The binder covered a mostly helical surface of a gene transfer agent family protein from Alphaproteobacteria, where aromatic and aliphatic side chains formed a hydrophobic patch bordered by charged residues. The binder was a 63-residue minibinder that met this surface with its first two helices. All structures were computed, and every change in binding reflects a prediction model's assessment of the variant's interface, not a measurement.

Target sequence: MQPEAPSHRQFFGDRERAFSLPPELIVELERITGAGIGGLCRRLFSGDFHHREIIETIRLGLIGGGENPEPAAALIAAYAANRPLAETYPLAVAILETAWFGQSQEQANG

Starting binder sequence: DMERGMRFGLRMFRAEMAEDPNDPVVDEIQRLLERQLERYGDEFPELREQILEAFEELRRRRQ

Co-folded model of the target and the binder:
């Protein structure tokens, strides 16, 4: 049995990478942020979010996309944690949007 | 760039309205989108028009 979760693909750091939030990682995101996934999505789109919510969405997205936890943390440190929110916020939104609605064909923006 | 967030919000608004236009969550999303229009609507005129049209659709569904 091989379930296929939807994924968002985007250039991140030094190459194109997959980001995905299967159900167990959604649960982990909820646990880490203290927010239900619906409320988290609403906070993200409205701009009323905590920095941790951005960062953890991306980190767990990398893990769901196939990265091991230690490389995922290294990628966050290198390419997200100290970057302007103008760069990291759209990625976090894209990951949540894909988890909510399924995979998008709009990969050329950016 | 907040355009991505506003598009996500619009998609959520339409999805929730399609499920149940009278669910309080629809009103909550509408309020959040109204705040985003106030802040960023002039930067994204096409998106502003799409959001306002979705608000009109909500009114039609609530007859």
């Amino acid at each position: 049995m091989q379930p296929e979760a939807p994924s968002h693909r985007q250039f991140f750091g030094d190459r194109e990478r997959a980001f995905s939030l299967p159900p167990e990682l959604i649960v982990e995101l909820e646990r880490i942020t203290g927010a239900g996934i619906g409320g988290l999505c609403r906070r993200l789109f409205s701009g009323d979010f905590h920095h941790r919510e951005i960062i953890e969405t991306i980190r767990l997205g990398l893990i769901g996309g196939g990265e091991n936890p230690e490389p995922a943390a290294a990628l966050i440190a290198a390419y997200a944690a100290n970057r302007p929110l103008a760069e990291t916020y759209p990625l976090a939104v894209a990951i949540l949007e894909t988890a909510w609605f399924g995979q998008s064909q709009e990969q050329a923006n950016g | 760039d907040m355009e991505r967030g506003m598009r996500f919000g619009l998609r959520m608004f339409r999805a929730e309205m399609a499920e149940d236009p009278n669910d309080p969550v629809v009103d909550e999303i509408q309020r959040l989108l109204e705040r985003q229009l106030e802040r960023y609507g002039d930067e994204f005129p096409e998106l502003r028009e799409q959001i306002l049209e979705a608000f009109e659709e909500l009114r039609r569904r609530r007859q």

In the binder's first helix, Phe8 lay against target Cys41, Phe45, Val93, Leu96, Glu97 and Phe101, with Met12 nearby on Cys41, Arg42 and Phe45. Binder Arg4 and Arg11 both formed salt bridges with target Glu97. The second helix ran along target Arg42, Phe45 and Ser46, using Val25, Glu28, Ile29, Leu32, Leu33 and Gln36. Each variant was built from and compared with the reference, the best design up to that point, beginning with the starting binder.

When Gln36Leu + Glu49Arg was modeled, the complex was stabilized, and this variant became the reference. Gln36 had hydrogen-bonded to the backbone of target Phe45 and rested against Ser46. Leu36 gave up that bond but made nonpolar contact with both residues. Position 49, in the third helix, had no persistent target contact before or after. Better coverage of Phe45 was a plausible cause, although the two mutations were not separated.

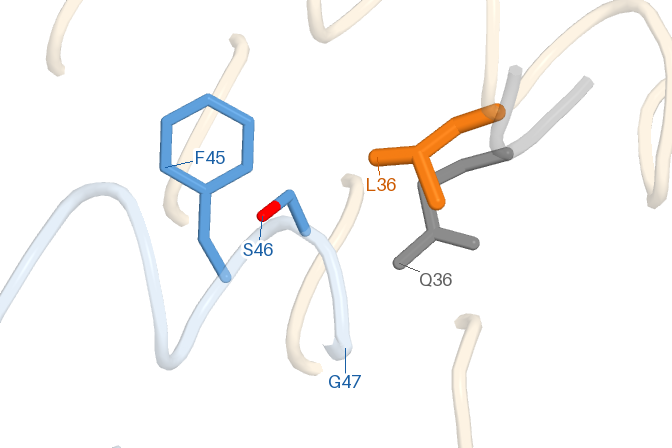
Gln36Leu beside target Phe45, Ser46 and Gly47, with the old side chain in gray, the new one in orange and target residues in blue. Here and below, any dashes link polar atoms that lie close in one sampled model; the text goes by what most predictions agree on, which may be fewer bonds.

Compared with the reference, Gly5Trp was predicted to be a far weaker binder. Gly5, in the first helix, had only grazed target Phe45 and Tyr89, and with tryptophan there the binder could not be placed reliably. The helix probably passed too close to the target to leave room for an indole ring.

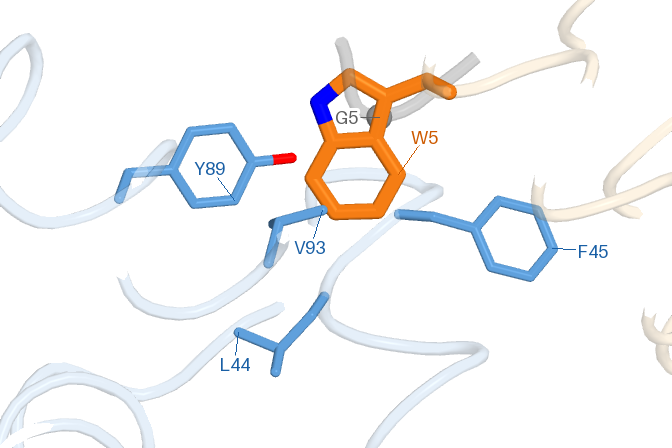
Gly5Trp with target Leu44, Phe45, Tyr89 and Val93.

Leu36Ser performed worse than the reference in the predictions. Serine scarcely reached target Phe45 and Ser46, both of which leucine had covered, and binder Met12 lost its contact with target Phe101. This single mutation suggested that the nonpolar bulk of Leu36 was useful at the interface.

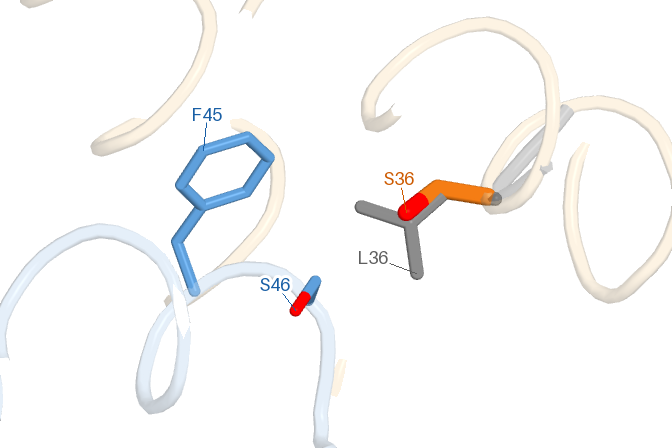
Leu36Ser with target Phe45 and Ser46.

With Gln30Arg + Leu36Gln, engagement of the target was expected to be impaired. Position 30, in the second helix, stayed out of steady contact. Gln36 recovered its hydrogen bond to the backbone of target Phe45 but lost leucine's packing against that residue. The result was consistent with packing being worth more here than the bond, though Gln30Arg may also have contributed.

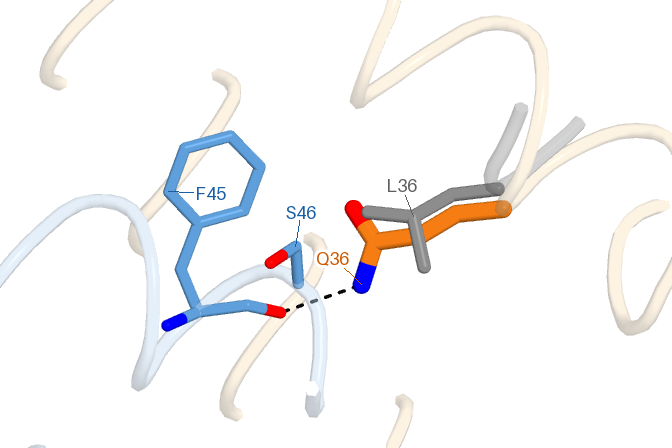
Leu36Gln with target Phe45 and Ser46.

Arg11Asp was computed to bind much more weakly, and no dependable pose emerged. Arg11, in the first helix, had lain against target Glu97 and Phe101 while pairing with the Glu97 carboxylate. Aspartate was presumably too short to preserve the packing, and it brought a negative charge toward an acidic partner.

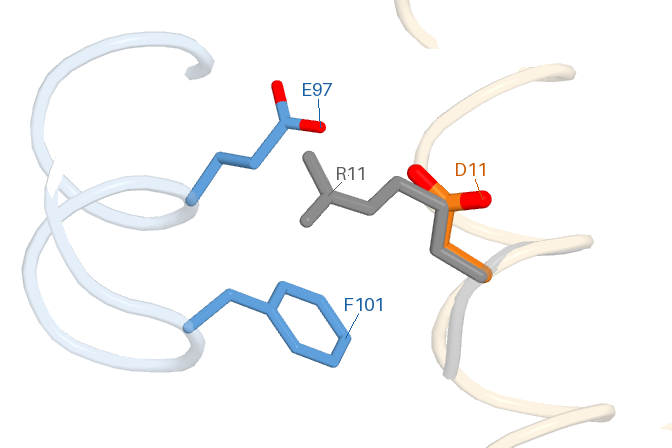
Arg11Asp, overlaid on the reference pose, with target Glu97 and Phe101.

Modeling Arg4Ala gave a more stable complex, and the mutation was carried forward. Arg4, near the start of the first helix, had contacted target Val93 and Ala94 and formed a salt bridge with Glu97. Ala4 instead sat against Pro90 and Val93, and binder Met2 gained contact with target Tyr89. A small, helix-favoring residue may have let this end settle onto the nonpolar surface, while Arg11 remained available to pair with Glu97.

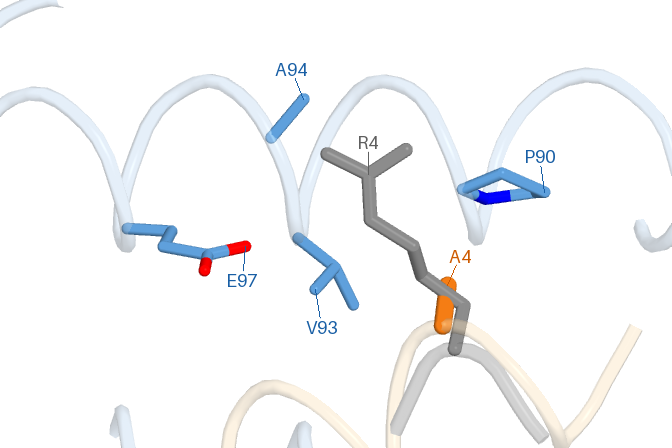
Arg4Ala with target Pro90, Val93, Ala94 and Glu97.

Relative to the reference, Gly5Trp + Gly9Trp was probably a much weaker binder, with no reliably predicted pose. Gly5 had lightly touched target Phe45, Tyr89 and Val93, and Gly9, one turn along, had brushed Phe45. Crowding was the likely cause. Because Gly5Trp alone had already had this effect, the variant revealed little about position 9.

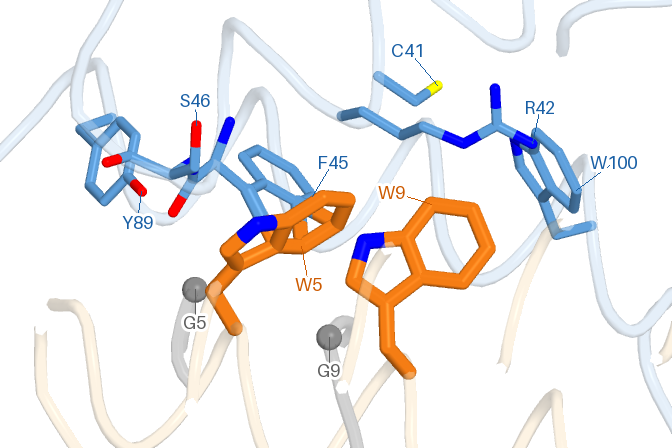
Gly5Trp + Gly9Trp with target Cys41, Arg42, Phe45, Ser46, Tyr89 and Trp100.

Against the target, Glu28Val fared far worse than the reference in the model, which found no convincing placement for it. Glu28, in the second helix, had lain along target Arg42 and formed a salt bridge with it. Valine lacks both the charge and the reach for that pairing and is less favorable in helices, any of which could have contributed.

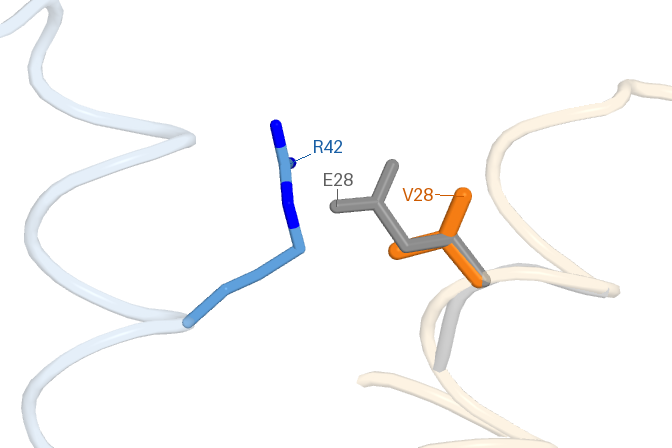
Glu28Val, overlaid on the reference pose, with target Arg42.

Asp1Ser was predicted to enhance engagement, and it joined the reference. Both residues, at the binder's N-terminus, made only marginal contact with target Ala86, Tyr89 and Pro90, and binder Arg11 lost its packing against target Glu97 while keeping the salt bridge. These contacts did not explain the gain, although removing a charge beside a largely nonpolar surface may have helped.

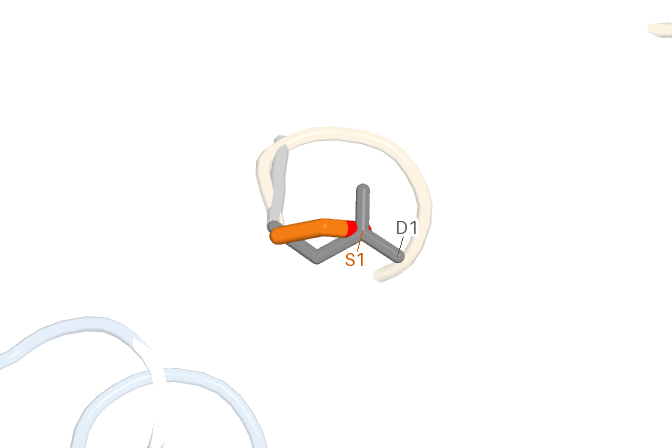
Asp1Ser, with no target residue close enough to be drawn.

Overall, Arg7Lys + Leu36Ile was computed to bind more weakly. Neither residue at position 7, in the first helix, held a steady target contact, and Ile36 touched target Phe45 and Ser46 as leucine had. The contacts therefore offered no explanation. Isoleucine's branching near the backbone may have fitted less well, but its effect could not be separated from that of Arg7Lys.

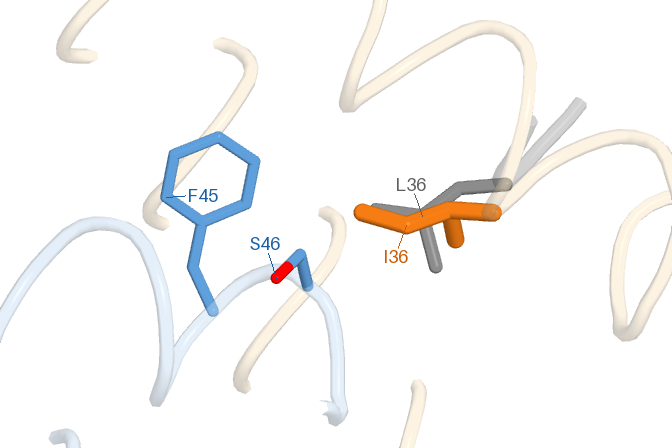
Leu36Ile with target Phe45 and Ser46.

When Arg11Val was modeled, the complex was greatly destabilized and the binder's position became uncertain. Arg11 had supplied the salt bridge to target Glu97 and contact with Phe101. Since neutral valine was poorly tolerated, as aspartate had been, repulsion could not be the whole explanation at this position. Arginine's length and positive charge appeared to be what suited it.

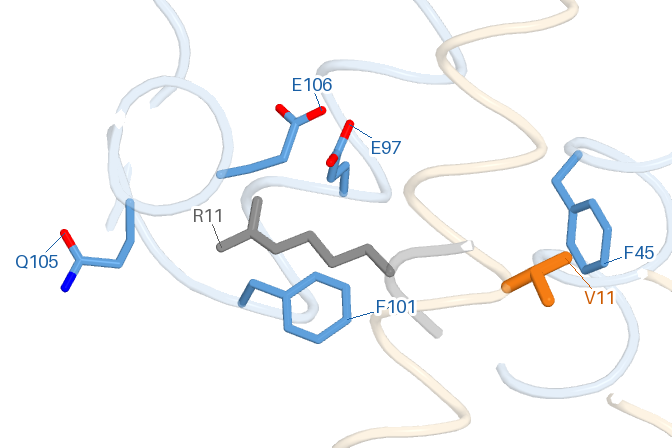
Arg11Val, overlaid on the reference pose, with target Phe45, Glu97, Phe101, Gln105 and Glu106.

Set against the reference, Leu36His was predicted to be much the weaker binder. Histidine kept contact with target Phe45 and Ser46 and added a hydrogen bond to the Phe45 backbone. Elsewhere, binder Arg11 regained packing against target Glu97, and binder Arg35 paired with target Asp48. These additions did not account for the decline. As with serine and glutamine, a polar side chain may simply have suited this site less well than leucine.

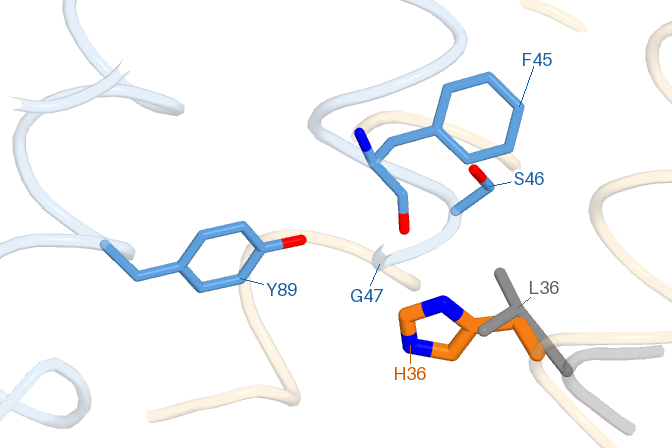
Leu36His with target Phe45, Ser46, Gly47 and Tyr89.

Arg35Thr performed about on par with the reference in the predictions and was not retained. Neither arginine nor threonine at this second-helix position touched the target consistently, which fitted the neutral outcome. Binder Arg11 again picked up packing against target Glu97, without evident benefit.

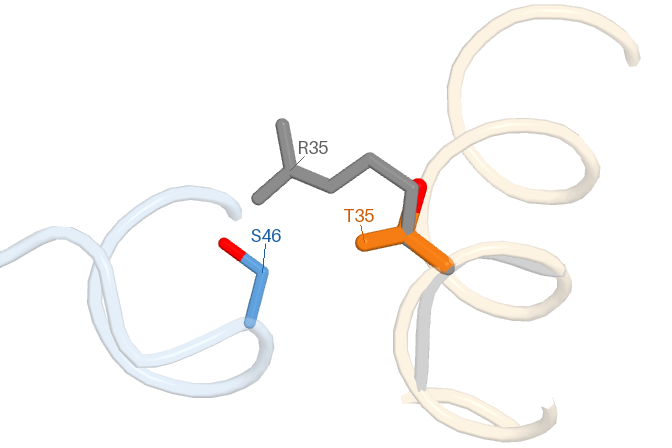
Arg35Thr with target Ser46.

With Ser1Ile, engagement was expected to be severely impaired. Serine had skimmed target Ala86, Tyr89 and Pro90, whereas isoleucine skimmed Leu85, Ala86 and Tyr89, and binder Arg11 regained packing against target Glu97. Such small shifts did not explain so large a loss. Of the residues tried at this terminus, the small, uncharged, polar one was favored.

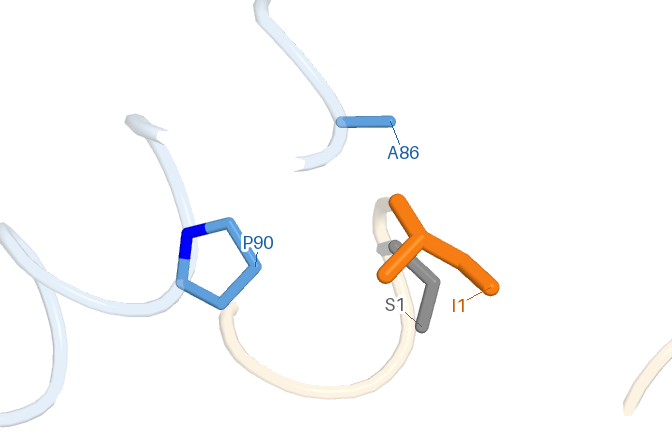
Ser1Ile with target Ala86 and Pro90.

Leu32Arg was computed to bind more strongly and became the new reference. Leu32, in the second helix, had packed against target Arg42, Phe45 and Ser46. Arginine kept those contacts, reached Arg43, hydrogen-bonded to Ser46 and formed a salt bridge with Asp48. Binder Ile29 and Arg11 also gained packing against target Arg42 and Glu97, respectively. Arginine's aliphatic stem apparently stood in for leucine while its charged tip engaged the polar rim of the patch.

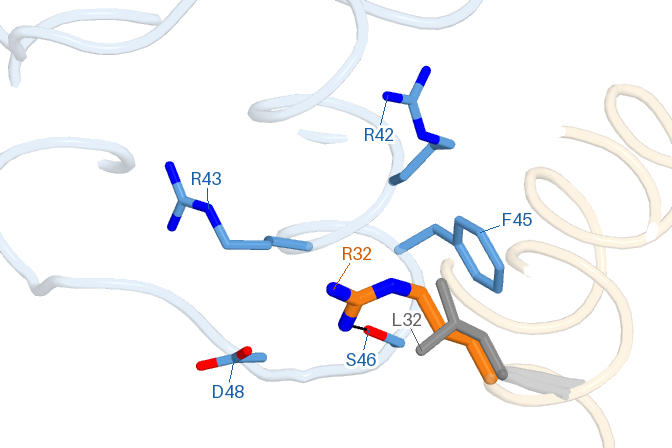
Leu32Arg with target Arg42, Arg43, Phe45, Ser46 and Asp48.

Modeled on this reference, Gly5Trp strongly destabilized the complex, again leaving no trustworthy pose. Gly5 had remained in slight contact with target Phe45, Tyr89 and Val93. The mutations adopted elsewhere had evidently not made room for a large ring here.

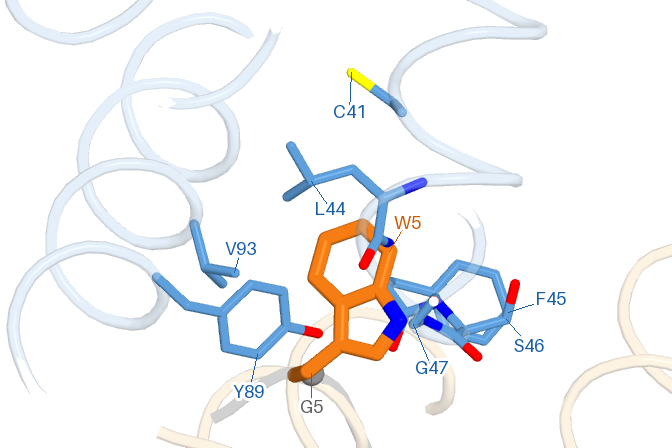
Gly5Trp, overlaid on the reference pose, with target Cys41, Leu44, Phe45, Ser46, Gly47, Tyr89 and Val93.

Versus the reference, Arg32Met + Leu33Phe was predicted to be a far weaker binder. Met32 retained packing against target Phe45 and Ser46 but lost the contacts with Arg42 and Arg43, the hydrogen bond and the Asp48 salt bridge. Phe33 touched target Phe45 as leucine had, yet binder Phe8 lost contact with Phe45, and binder Ala4 with target Val93. Lost polar interactions and displacement of the first helix by the larger ring could both have contributed.

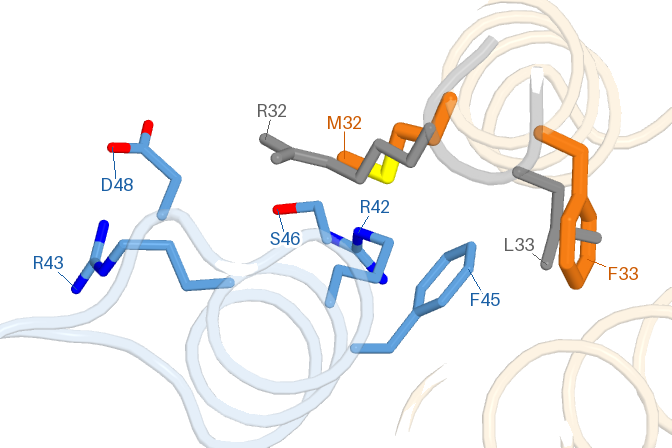
Arg32Met + Leu33Phe with target Arg42, Arg43, Phe45, Ser46 and Asp48.

In the model, Ile29Tyr performed worse than the reference. Tyrosine contacted target Arg42 and Phe45 as isoleucine had, but its surroundings shifted. Binder Arg32 lost contact with target Arg43 and came close to the like-charged Arg42, while binder Met12 and Arg11 lost packing against target Arg42 and Glu97, respectively. A new salt bridge between binder Arg35 and target Asp48 did not compensate. The larger ring probably disturbed an already well-filled site.

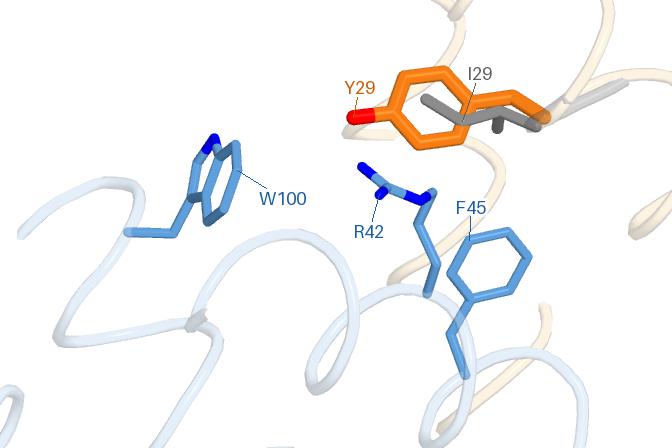
Ile29Tyr with target Arg42, Phe45 and Trp100.

The best design overall carried Asp1Ser + Arg4Ala + Leu32Arg + Gln36Leu + Glu49Arg. It was predicted to bind far better than the starting binder, and its interface was modeled with confidence.

Final binder sequence: SMEAGMRFGLRMFRAEMAEDPNDPVVDEIQRRLERLLERYGDEFPELRRQILEAFEELRRRRQ

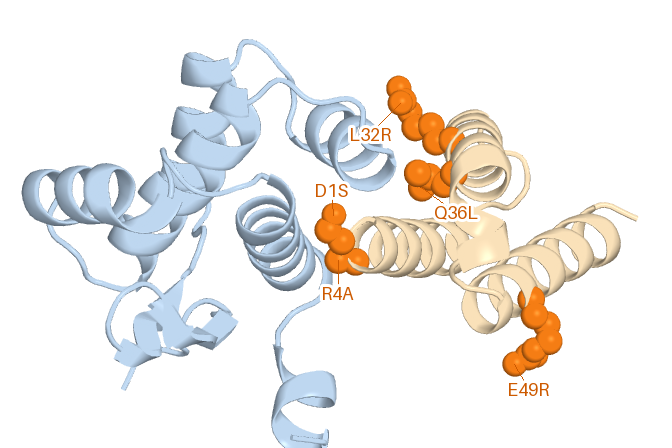
The whole final complex, with the target in pale blue, the binder in pale orange and side chains that differ from the start as orange spheres.

Taken together, the predictions favored a close-fitting nonpolar core with complementary charges around it. Binder Phe8 and Met12, which were never varied, covered the patch containing target Cys41, Phe45, Trp100 and Phe101, while Ile29, Leu33 and Leu36 enclosed Phe45 from the second helix. Leucine was preferred at position 36 over the polar alternatives, even those that formed a hydrogen bond. At the rim, the predictions favored long charged side chains: binder Arg11 for target Glu97, binder Glu28 for target Arg42, and binder Arg32 for target Ser46 and Asp48. Near target Tyr89, Pro90 and Val93, they favored small binder residues, namely Ser1, Ala4 and Gly5. They disfavored added bulk at positions 1, 5 and 29, and short replacements at positions 11 and 28. A salt bridge was not valuable in every location, since the design was predicted to improve when the one at position 4 was given up.